# Reading a nanobody interface on the DUF2536 domain-containing protein from Bacillaceae

The feature that stands out most on this site is a tyrosine near the end of the target's exposed strand. It is a broad aromatic side chain next to a helix lined with leucines and isoleucines. The binder is a nanobody that lays its second loop (CDR2) along the strand and its third loop (CDR3) against the helix. No one has made or tested any of these binders: the structures and the outcomes are all computed.

Target sequence: MNFITELIHDKVEAAEAVSLLELEKKINDLIEINKALMLEVHHISYQVASSPKGFLLYSAIVHFKAKKHA

Starting binder sequence: DVQLVESGGGLVQPGGSLRLSCAASGRPLSDLNTGWFRQAPGKEREFVVAIFTNGGTVDAVSLEGRFTISRDNAKNTVYLQINSLRPEDTAVYYCASREPSDNIKGLLPEEYDYWGQGTLVTVSS

Predicted starting complex, target first:
């Protein structure tokens, strides 16, 4: 009853990479893991920042939510 | 084939707001992932925001929540609401769509299949 409802959670994951292509790959790895938990992407916040060494670092926070029917 | 037409661009003052429209024909946007890109003079086309078929969204933190995407399936139109406009938001804004995927794609312009012609937003200084 309430036990099953309490096992279905929002989940937040993070990823970072030195390119957008690599960031997408890392997000896709997270999607695959969370797919097994019946979670789907609800929102992604993406960020790019300069490192002290002058190259760009790409990062994302991925919010997963329980899948809805149809 | 999918055709996309942007509208709603124009000249605005700093602090103002605009809503851009991306009207589609050929396929329902409810079956496609749709995003907005922008290109300022002398810069590369950059990702702004996207919406998935399931309603989930992607945005850029650097834009500070000022850019909101939405979809009206009855009008087959995607909107970009831009608030608190700044001179650095001056750019040609492009609507783009792609086939949905279980994998995340769409942060890069080359990942989109269909493109509009763009609408110019100018924010006076």
């Amino acid at each position: 009853m309430n036990f099953i409802t309490e096992l279905i959670h929002d989940k937040v994951e993070a990823a970072e990479a030195v390119s957008l292509l690599e960031l997408e790959k890392k997000i896709n790895d997270l999607i695959e893991i969370n797919k097994a938990l019946m979670l789907e992407v609800h929102h992604i916040s993406y960020q790019v920042a300069s490192s002290p060494k002058g190259f760009l670092l790409y990062s994302a926070i991925v919010h997963f939510k329980a899948k809805k029917h149809a | 084939d999918v055709q996309l037409v942007e509208s709603g661009g124009g000249l605005v003052q700093p602090g103002g707001s605009l809503r851009l429209s991306c009207a589609a024909s050929g396929r329902p946007l409810s079956d496609l992932n749709t995003g907005w890109f922008r290109q300022a003079p002398g810069k590369e086309r950059e990702f702004v925001v996207a919406i998935f078929t399931n309603g989930g969204t992607v945005d850029a933190v650097s834009l500070e929540g000022r850019f909101t995407i939405s979809r009206d399936n009855a009008k087959n139109t995607v909107y970009l609401q831009i608030n608190s406009l700044r001179p650095e938001d001056t750019a040609v804004y492009y609507c783009a769509s792609r086939e949905p995927s279980d994998n995340i794609k769409g942060l890069l312009p080359e990942e989109y299949d269909y493109w509009g012609q763009g609408t110019l937003v100018t924010v006076s200084s």

Residue numbers simply count along each chain, so the nanobody numbers follow no antibody scheme.

## The strand and the helix at the outset

The tyrosine is target Tyr46. In the starting model, the binder's Phe47, Ala60 and Val61 packed on it. Binder residues 57, 59 and 61 paired backbone to backbone with the target strand, while Phe52 covered target Val41. On the helix side, the binder's Ile104, Leu107 and Leu108 met a greasy surface that included target Leu20, Leu21, Ile27 and Ile31. One blemish was the binder's Glu111, which sat near target Glu24, a residue of the same charge.

The first candidate combined aspartate 59 to histidine, asparagine 103 to proline and leucine 107 to glutamine. Asp59 had hydrogen-bonded to target His43 and paired through its backbone with Ile44 and Tyr46. Asn103 had packed on target Asn28. Leu107 had packed on target Leu20 and Glu24, with a backbone hydrogen bond to Glu24. The model says this trio weakened the interface with the target, so the baseline stayed put. No reliable bound pose came out for the new residues. Polar glutamine was probably a poor match for Leu20, but the three substitutions can't be separated.

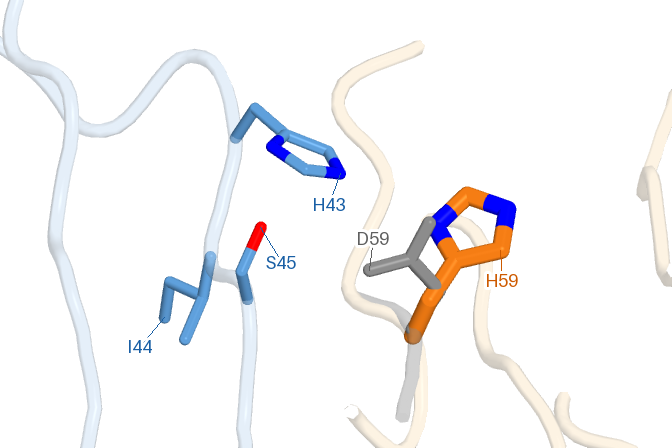
Aspartate 59 to histidine, laid onto the earlier design's pose, with the old side chain in gray, the new one in orange and target His43, Ile44 and Ser45 in blue. Throughout, dashed lines are the polar contacts of just the one model drawn; only those that persist from model to model count as bonds in the text.

Next came glycine 56 to leucine with asparagine 103 to alanine. Gly56 had only grazed target His42, and Asn103 had rested on Asn28. The predicted effect on the binder's hold was neither tighter nor looser, and the baseline was kept. Leu56 now packed on target Val41, but Ala103 made only slight contact with Asn28, and the backbone pairing between the binder's Thr57 and target His42 was gone. The gain and the losses may have cancelled out.

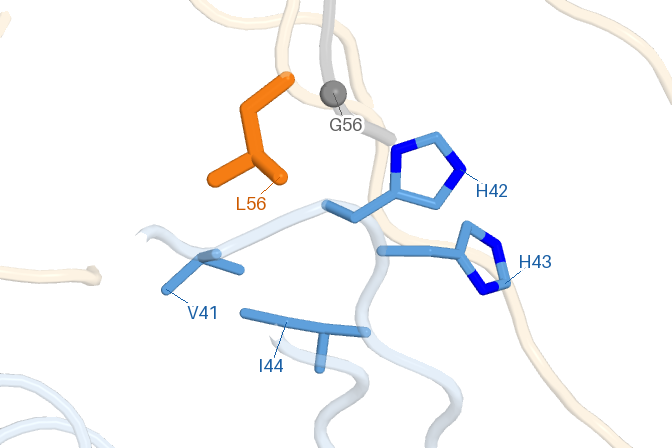
Glycine 56 to leucine, beside target Val41, His42, His43 and Ile44.

## The CDR3 tip against the helix

The third candidate was a single substitution, leucine 107 to alanine, at the position that had packed on target Leu20 and Glu24. Introducing it was predicted to lower binding to the target, and the baseline did not change. The variant's pose was too uncertain to read contacts from. Since nothing else had changed, the likely reason is size: alanine is probably too small to cover what leucine covered.

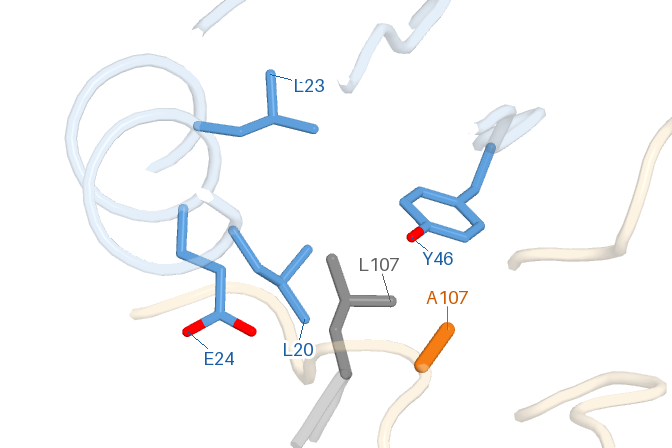
Leucine 107 to alanine, beside target Leu20, Leu23, Glu24 and Tyr46.

Then phenylalanine 52 to asparagine was paired with asparagine 103 to tyrosine. Phe52 had packed on target Val41 and Asn103 on Asn28. With both in the sequence, affinity was expected to be lower, so neither was carried forward. Again there was no dependable pose. Swapping an aromatic for a polar side chain against a valine is a plausible cause, though the pair leaves tyrosine 103 unjudged.

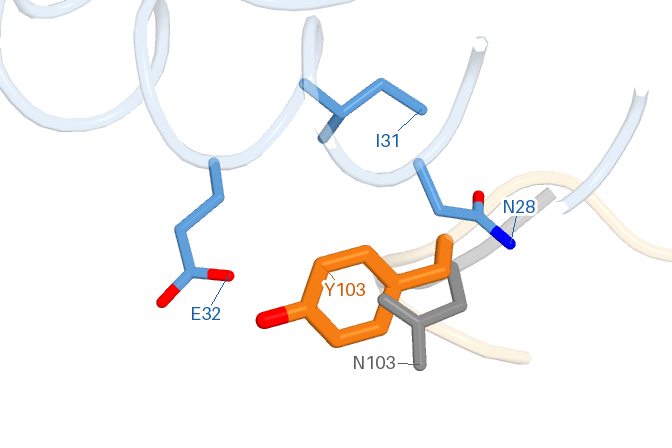
Asparagine 103 to tyrosine, beside target Asn28, Ile31 and Glu32.

The following candidate carried asparagine 103 to arginine, leucine 107 to methionine and leucine 108 to arginine. The old residues had touched, in turn, target Asn28; Leu20 and Glu24; and Leu20 and Leu21. Predicted affinity class: compromised. The baseline stood. The new contacts could not be modelled with confidence. A charged arginine facing two leucines probably hurt, but the result belongs to all three substitutions.

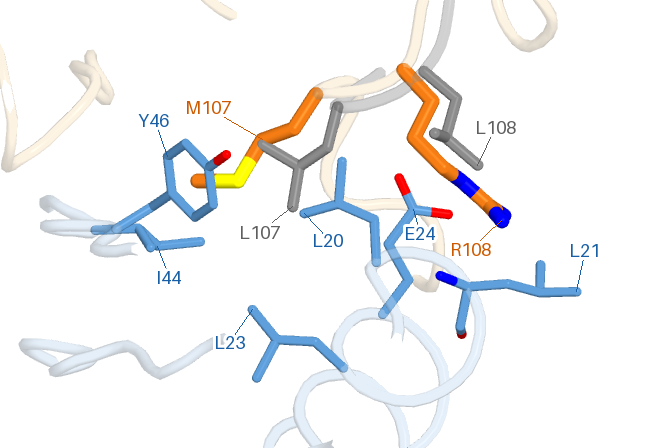
Leucine 107 to methionine and leucine 108 to arginine, laid onto the earlier design's pose, beside target Leu20, Leu21, Leu23, Glu24, Ile44 and Tyr46.

Aspartate 59 to glutamate was combined with leucine 107 to asparagine. Asp59 had held target His43, and Leu107 had covered Leu20 and Glu24. Versus the baseline, this variant was probably the weaker binder, and it was dropped. No trustworthy pose was available. Asparagine is polar where leucine was greasy, which likely counted against it. Glutamate keeps the charge but is longer, and its share of the result is unknown.

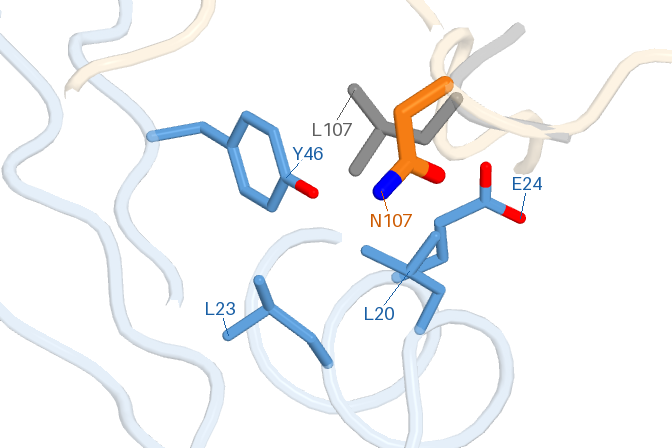
Leucine 107 to asparagine, laid onto the earlier design's pose, beside target Leu20, Leu23, Glu24 and Tyr46.

The next candidate joined glycine 106 to leucine with leucine 107 to phenylalanine. Both old residues made backbone hydrogen bonds to target Glu24, and Leu107 also packed on Leu20 and Glu24. The model says the pair greatly strengthened the interface with the target, so both became part of the baseline. The two backbone bonds survived. Phe107 kept its old packing and added target Leu23, Ile27 and Tyr46. Elsewhere, Phe52 reached target Ile44, and Asn54 packed on Glu40 and used its side chain to hydrogen-bond to the backbone of Val41, while Asn103 lost its packing on Asn28. The larger aromatic ring probably filled the junction of helix and strand better. Leu106 showed no side-chain contact, and its own share remains open.

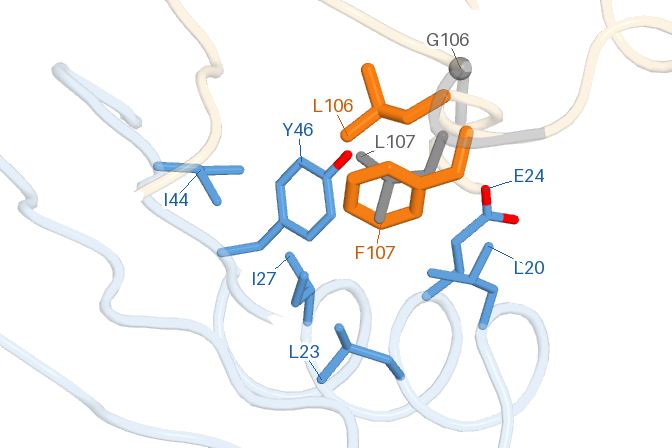
Leucine 107 to phenylalanine and glycine 106 to leucine, beside target Leu20, Leu23, Glu24, Ile27, Ile44 and Tyr46.

## CDR2 and the base of CDR3

On that new baseline, glycine 56 to tryptophan was combined with glutamate 111 to tyrosine. Gly56 had brushed target Val41 and His42, and Glu111 sat near like-charged Glu24. The predicted effect on the binder's hold was much looser, and the baseline was retained. There was no reliable pose, so the contacts explain little. Tryptophan may simply be too bulky where glycine had been.

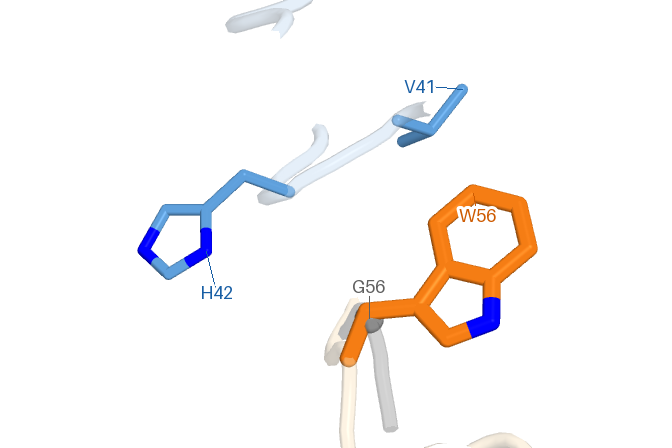
Glycine 56 to tryptophan, beside target Val41 and His42.

Leucine 108 to proline was tried alone. Leu108 had packed on target Leu20 and Leu21. Introducing proline was predicted to lower binding, and leucine stayed. Pro108 only skimmed Glu24, and the neighbouring Phe107 lost its packing on target Leu23 and Ile27. Asn103 regained Asn28, and Glu111 was no longer close to Glu24, but neither change was enough. The likely cause is the loss of greasy contact with the helix.

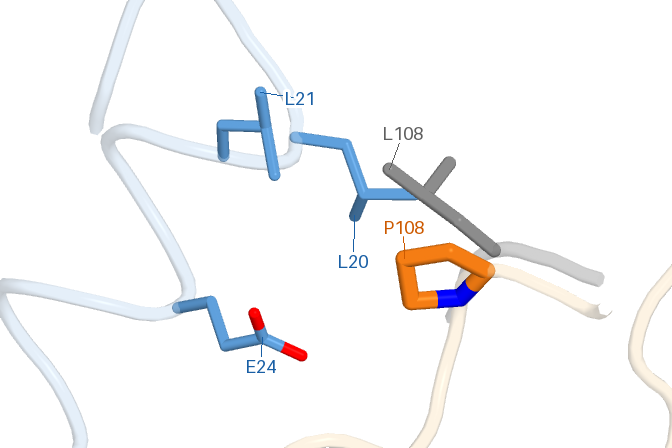
Leucine 108 to proline, beside target Leu20, Leu21 and Glu24.

Aspartate 59 to valine came together with leucine 108 to aspartate. Asp59 had hydrogen-bonded to and packed on target His43, besides its backbone pairing; Leu108 had packed on Leu20 and Leu21. With both in place, affinity was expected to be lower, so neither was kept. Val59 preserved the packing and the backbone pairing but not the side-chain hydrogen bond. Asp108 found no stable partner, and Phe107 again lost Leu23 and Ile27. New contacts from the binder's Val58, Val61 and Glu64 to the strand did not make up for this. A charged residue was probably a poor substitute for leucine here, though the pair was not separated.

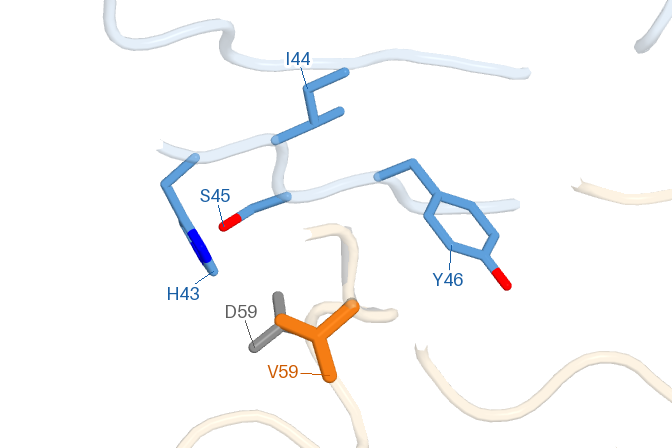
Aspartate 59 to valine, beside target His43, Ile44, Ser45 and Tyr46.

The next candidate held phenylalanine 107 to leucine, leucine 108 to valine and glutamate 111 to leucine. Phe107 had covered target Leu20, Leu23, Glu24, Ile27 and Tyr46; Leu108 had covered Leu20 and Leu21; Glu111 had sat near Glu24. Predicted affinity class: badly compromised. The baseline held. The pose was not dependable. Both 107 and 108 became smaller, which probably cost greasy contact, but no single substitution can be blamed.

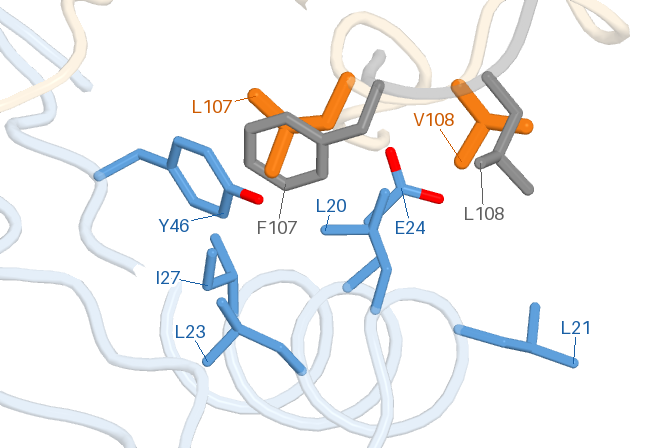
Phenylalanine 107 to leucine and leucine 108 to valine, beside target Leu20, Leu21, Leu23, Glu24, Ile27 and Tyr46.

Asparagine 54 to tyrosine was then joined with aspartate 59 to proline. Asn54 had hydrogen-bonded to target Glu40 and to the backbone of Val41; Asp59 had held His43 and paired with the strand. Versus the baseline, the variant was probably a far weaker binder, and it was set aside. No clear pose emerged. Proline has less capacity for backbone hydrogen bonding, which likely suits a strand-pairing position badly. The part played by Tyr54 is unresolved.

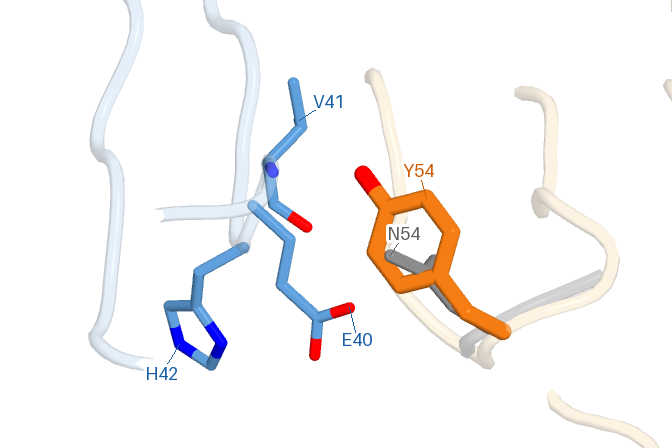
Asparagine 54 to tyrosine, laid onto the earlier design's pose, beside target Glu40, Val41 and His42.

## CDR3 along the helix, and back to its tip

Isoleucine 104 to leucine was a lone substitution. Ile104 had packed on target Ile27, Asn28 and Ile31, with a backbone hydrogen bond to Asn28. The model says leucine strengthened the interface with the target, and it joined the baseline. Leu104 kept everything except the packing on Ile31, and the neighbouring Asn103 gained a hydrogen bond to Asn28. That bond may have helped, but the contacts only partly explain the gain.

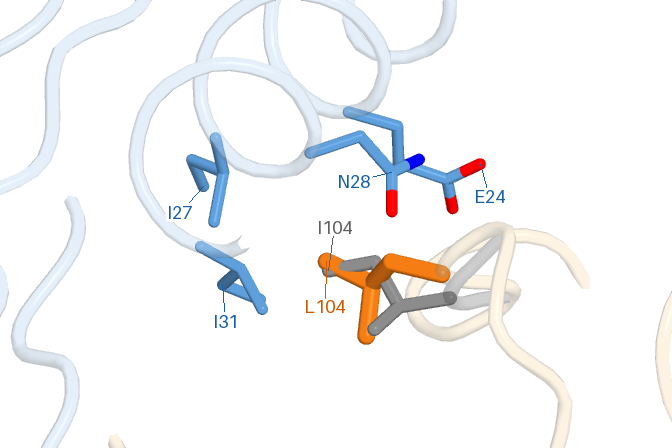
Isoleucine 104 to leucine, beside target Glu24, Ile27, Asn28 and Ile31.

Glycine 56 to alanine, asparagine 103 to tyrosine and glutamate 111 to serine followed as a set. Gly56 had barely met target Val41 and His42, Asn103 had hydrogen-bonded to Asn28, and Glu111 had sat near Glu24. The predicted effect on the binder's hold was tighter, and all three were carried forward. Ala56 packed on Val41 and His42, Tyr103 packed on Asn28, and Ser111 made no lasting contact. Leu104 exchanged Ile27 for Ile31, while Phe52 lost Ile44 and Asn54 lost its packing on Glu40. Removing the like charge near Glu24 is one plausible benefit, but the credit belongs to the set.

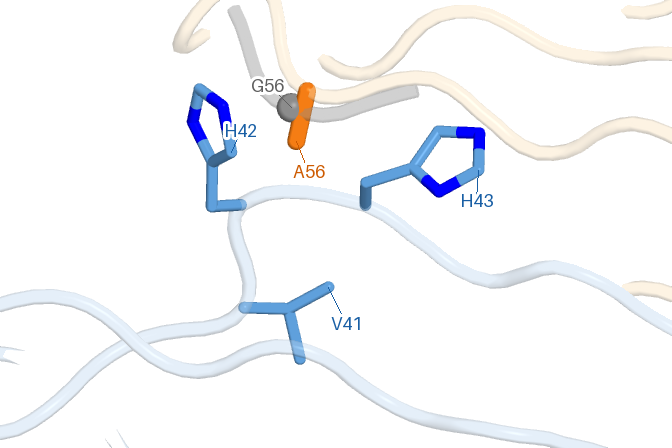
Glycine 56 to alanine, beside target Val41, His42 and His43.

Aspartate 59 to glycine was paired with phenylalanine 107 to glycine. Asp59 had hydrogen-bonded to target His43, and Phe107 had spanned Leu20, Leu23, Glu24, Ile27 and Tyr46. Introducing both was predicted to lower binding sharply, so the baseline was unchanged. Gly59 kept only its backbone pairing, and Gly107 had no stable contact. The binder's Thr57 gained hydrogen bonds to His43, but Phe52 lost Val41 and Ala60 lost Tyr46. Losing the aromatic side chain probably cost a great deal, though position 59 changed too.

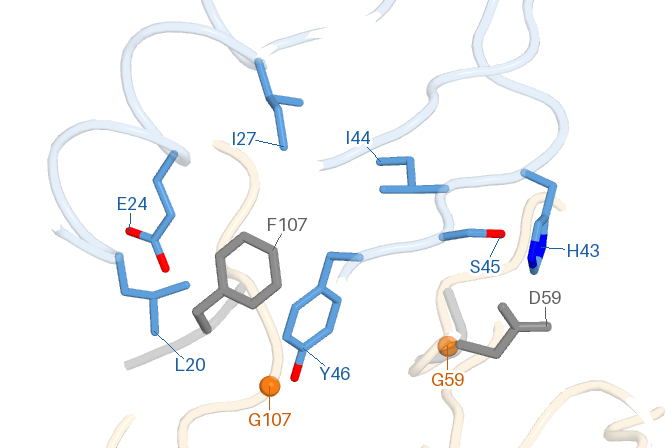
Aspartate 59 to glycine and phenylalanine 107 to glycine, beside target Leu20, Glu24, Ile27, His43, Ile44, Ser45 and Tyr46.

Leucine 104 to isoleucine was combined with phenylalanine 107 to leucine. Leu104 had packed on target Ile31 and bonded through its backbone to Asn28; Phe107 had its full set of helix and strand contacts. With both in place, affinity was expected to be far lower, and neither was adopted. Ile104 packed on Ile27 and Ile31, but Leu107 no longer reached Leu23 or Ile27, and Phe52 lost Val41. A new salt bridge from the binder's Asp102 to target Lys35 did not rescue it. The smaller, non-aromatic side chain at 107 is a likely contributor.

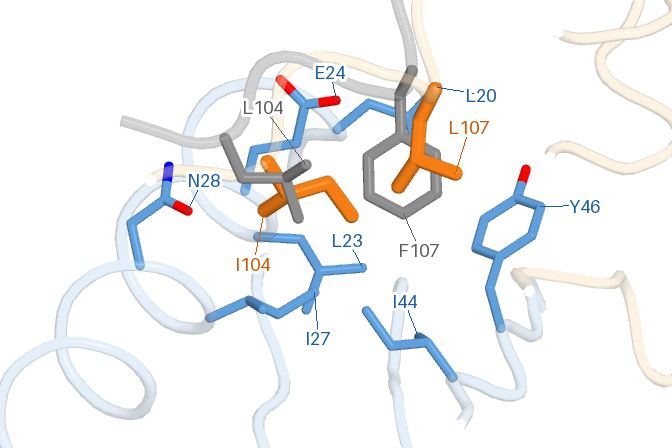
Phenylalanine 107 to leucine and leucine 104 to isoleucine, beside target Leu20, Leu23, Glu24, Ile27, Asn28, Ile44 and Tyr46.

The best design overall was therefore the baseline carrying alanine 56, tyrosine 103, leucine 104, leucine 106, phenylalanine 107 and serine 111. It was predicted to bind far better than the start, with moderate confidence in its modelled interface.

Final binder sequence: DVQLVESGGGLVQPGGSLRLSCAASGRPLSDLNTGWFRQAPGKEREFVVAIFTNGATVDAVSLEGRFTISRDNAKNTVYLQINSLRPEDTAVYYCASREPSDYLKLFLPESYDYWGQGTLVTVSS

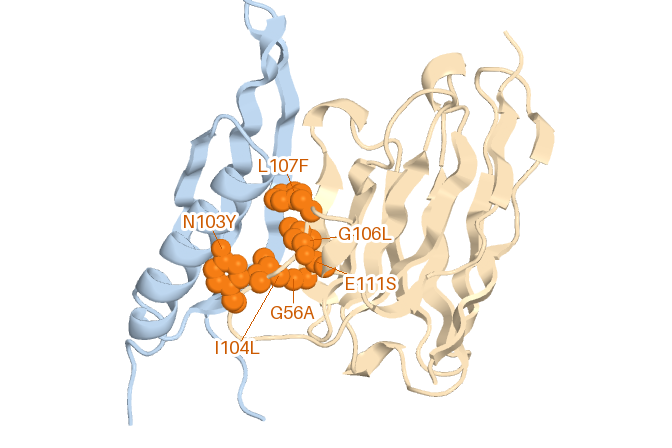
The whole final complex, with the target in pale blue, the binder in pale orange and the side chains that differ from the start as orange spheres.

## What this target wants from a binder

The predictions favor a large aromatic at binder position 107, where phenylalanine bridges the helix and Tyr46. Alanine alone was predicted to be worse than the original leucine, and no candidate with a polar or smaller residue there beat its baseline. Position 108 favors leucine: proline alone weakened the prediction, as did sets containing arginine, aspartate or valine. At 104, leucine was favored over isoleucine, though the contacts don't fully say why.

Along the strand, the predictions favor keeping Asp59 for His43 and the backbone pairing. Every replacement lost, but always in company, so this is a lean rather than a proof. Keeping Phe52 over Val41 and Asn54 near Glu40 rests on equally mixed evidence. Position 56 seems to want something small: alanine was in a winning set, leucine in a neutral pair and tryptophan in a poor one.

Position 103 looks more tolerant, since tyrosine appeared in both a losing and a winning set. Serine at 111 and leucine at 106 came with good company and were never tested alone. The things to avoid are polar or charged side chains facing the helix leucines, shrinking position 107, and probably bulk at 56 and an acid near Glu24.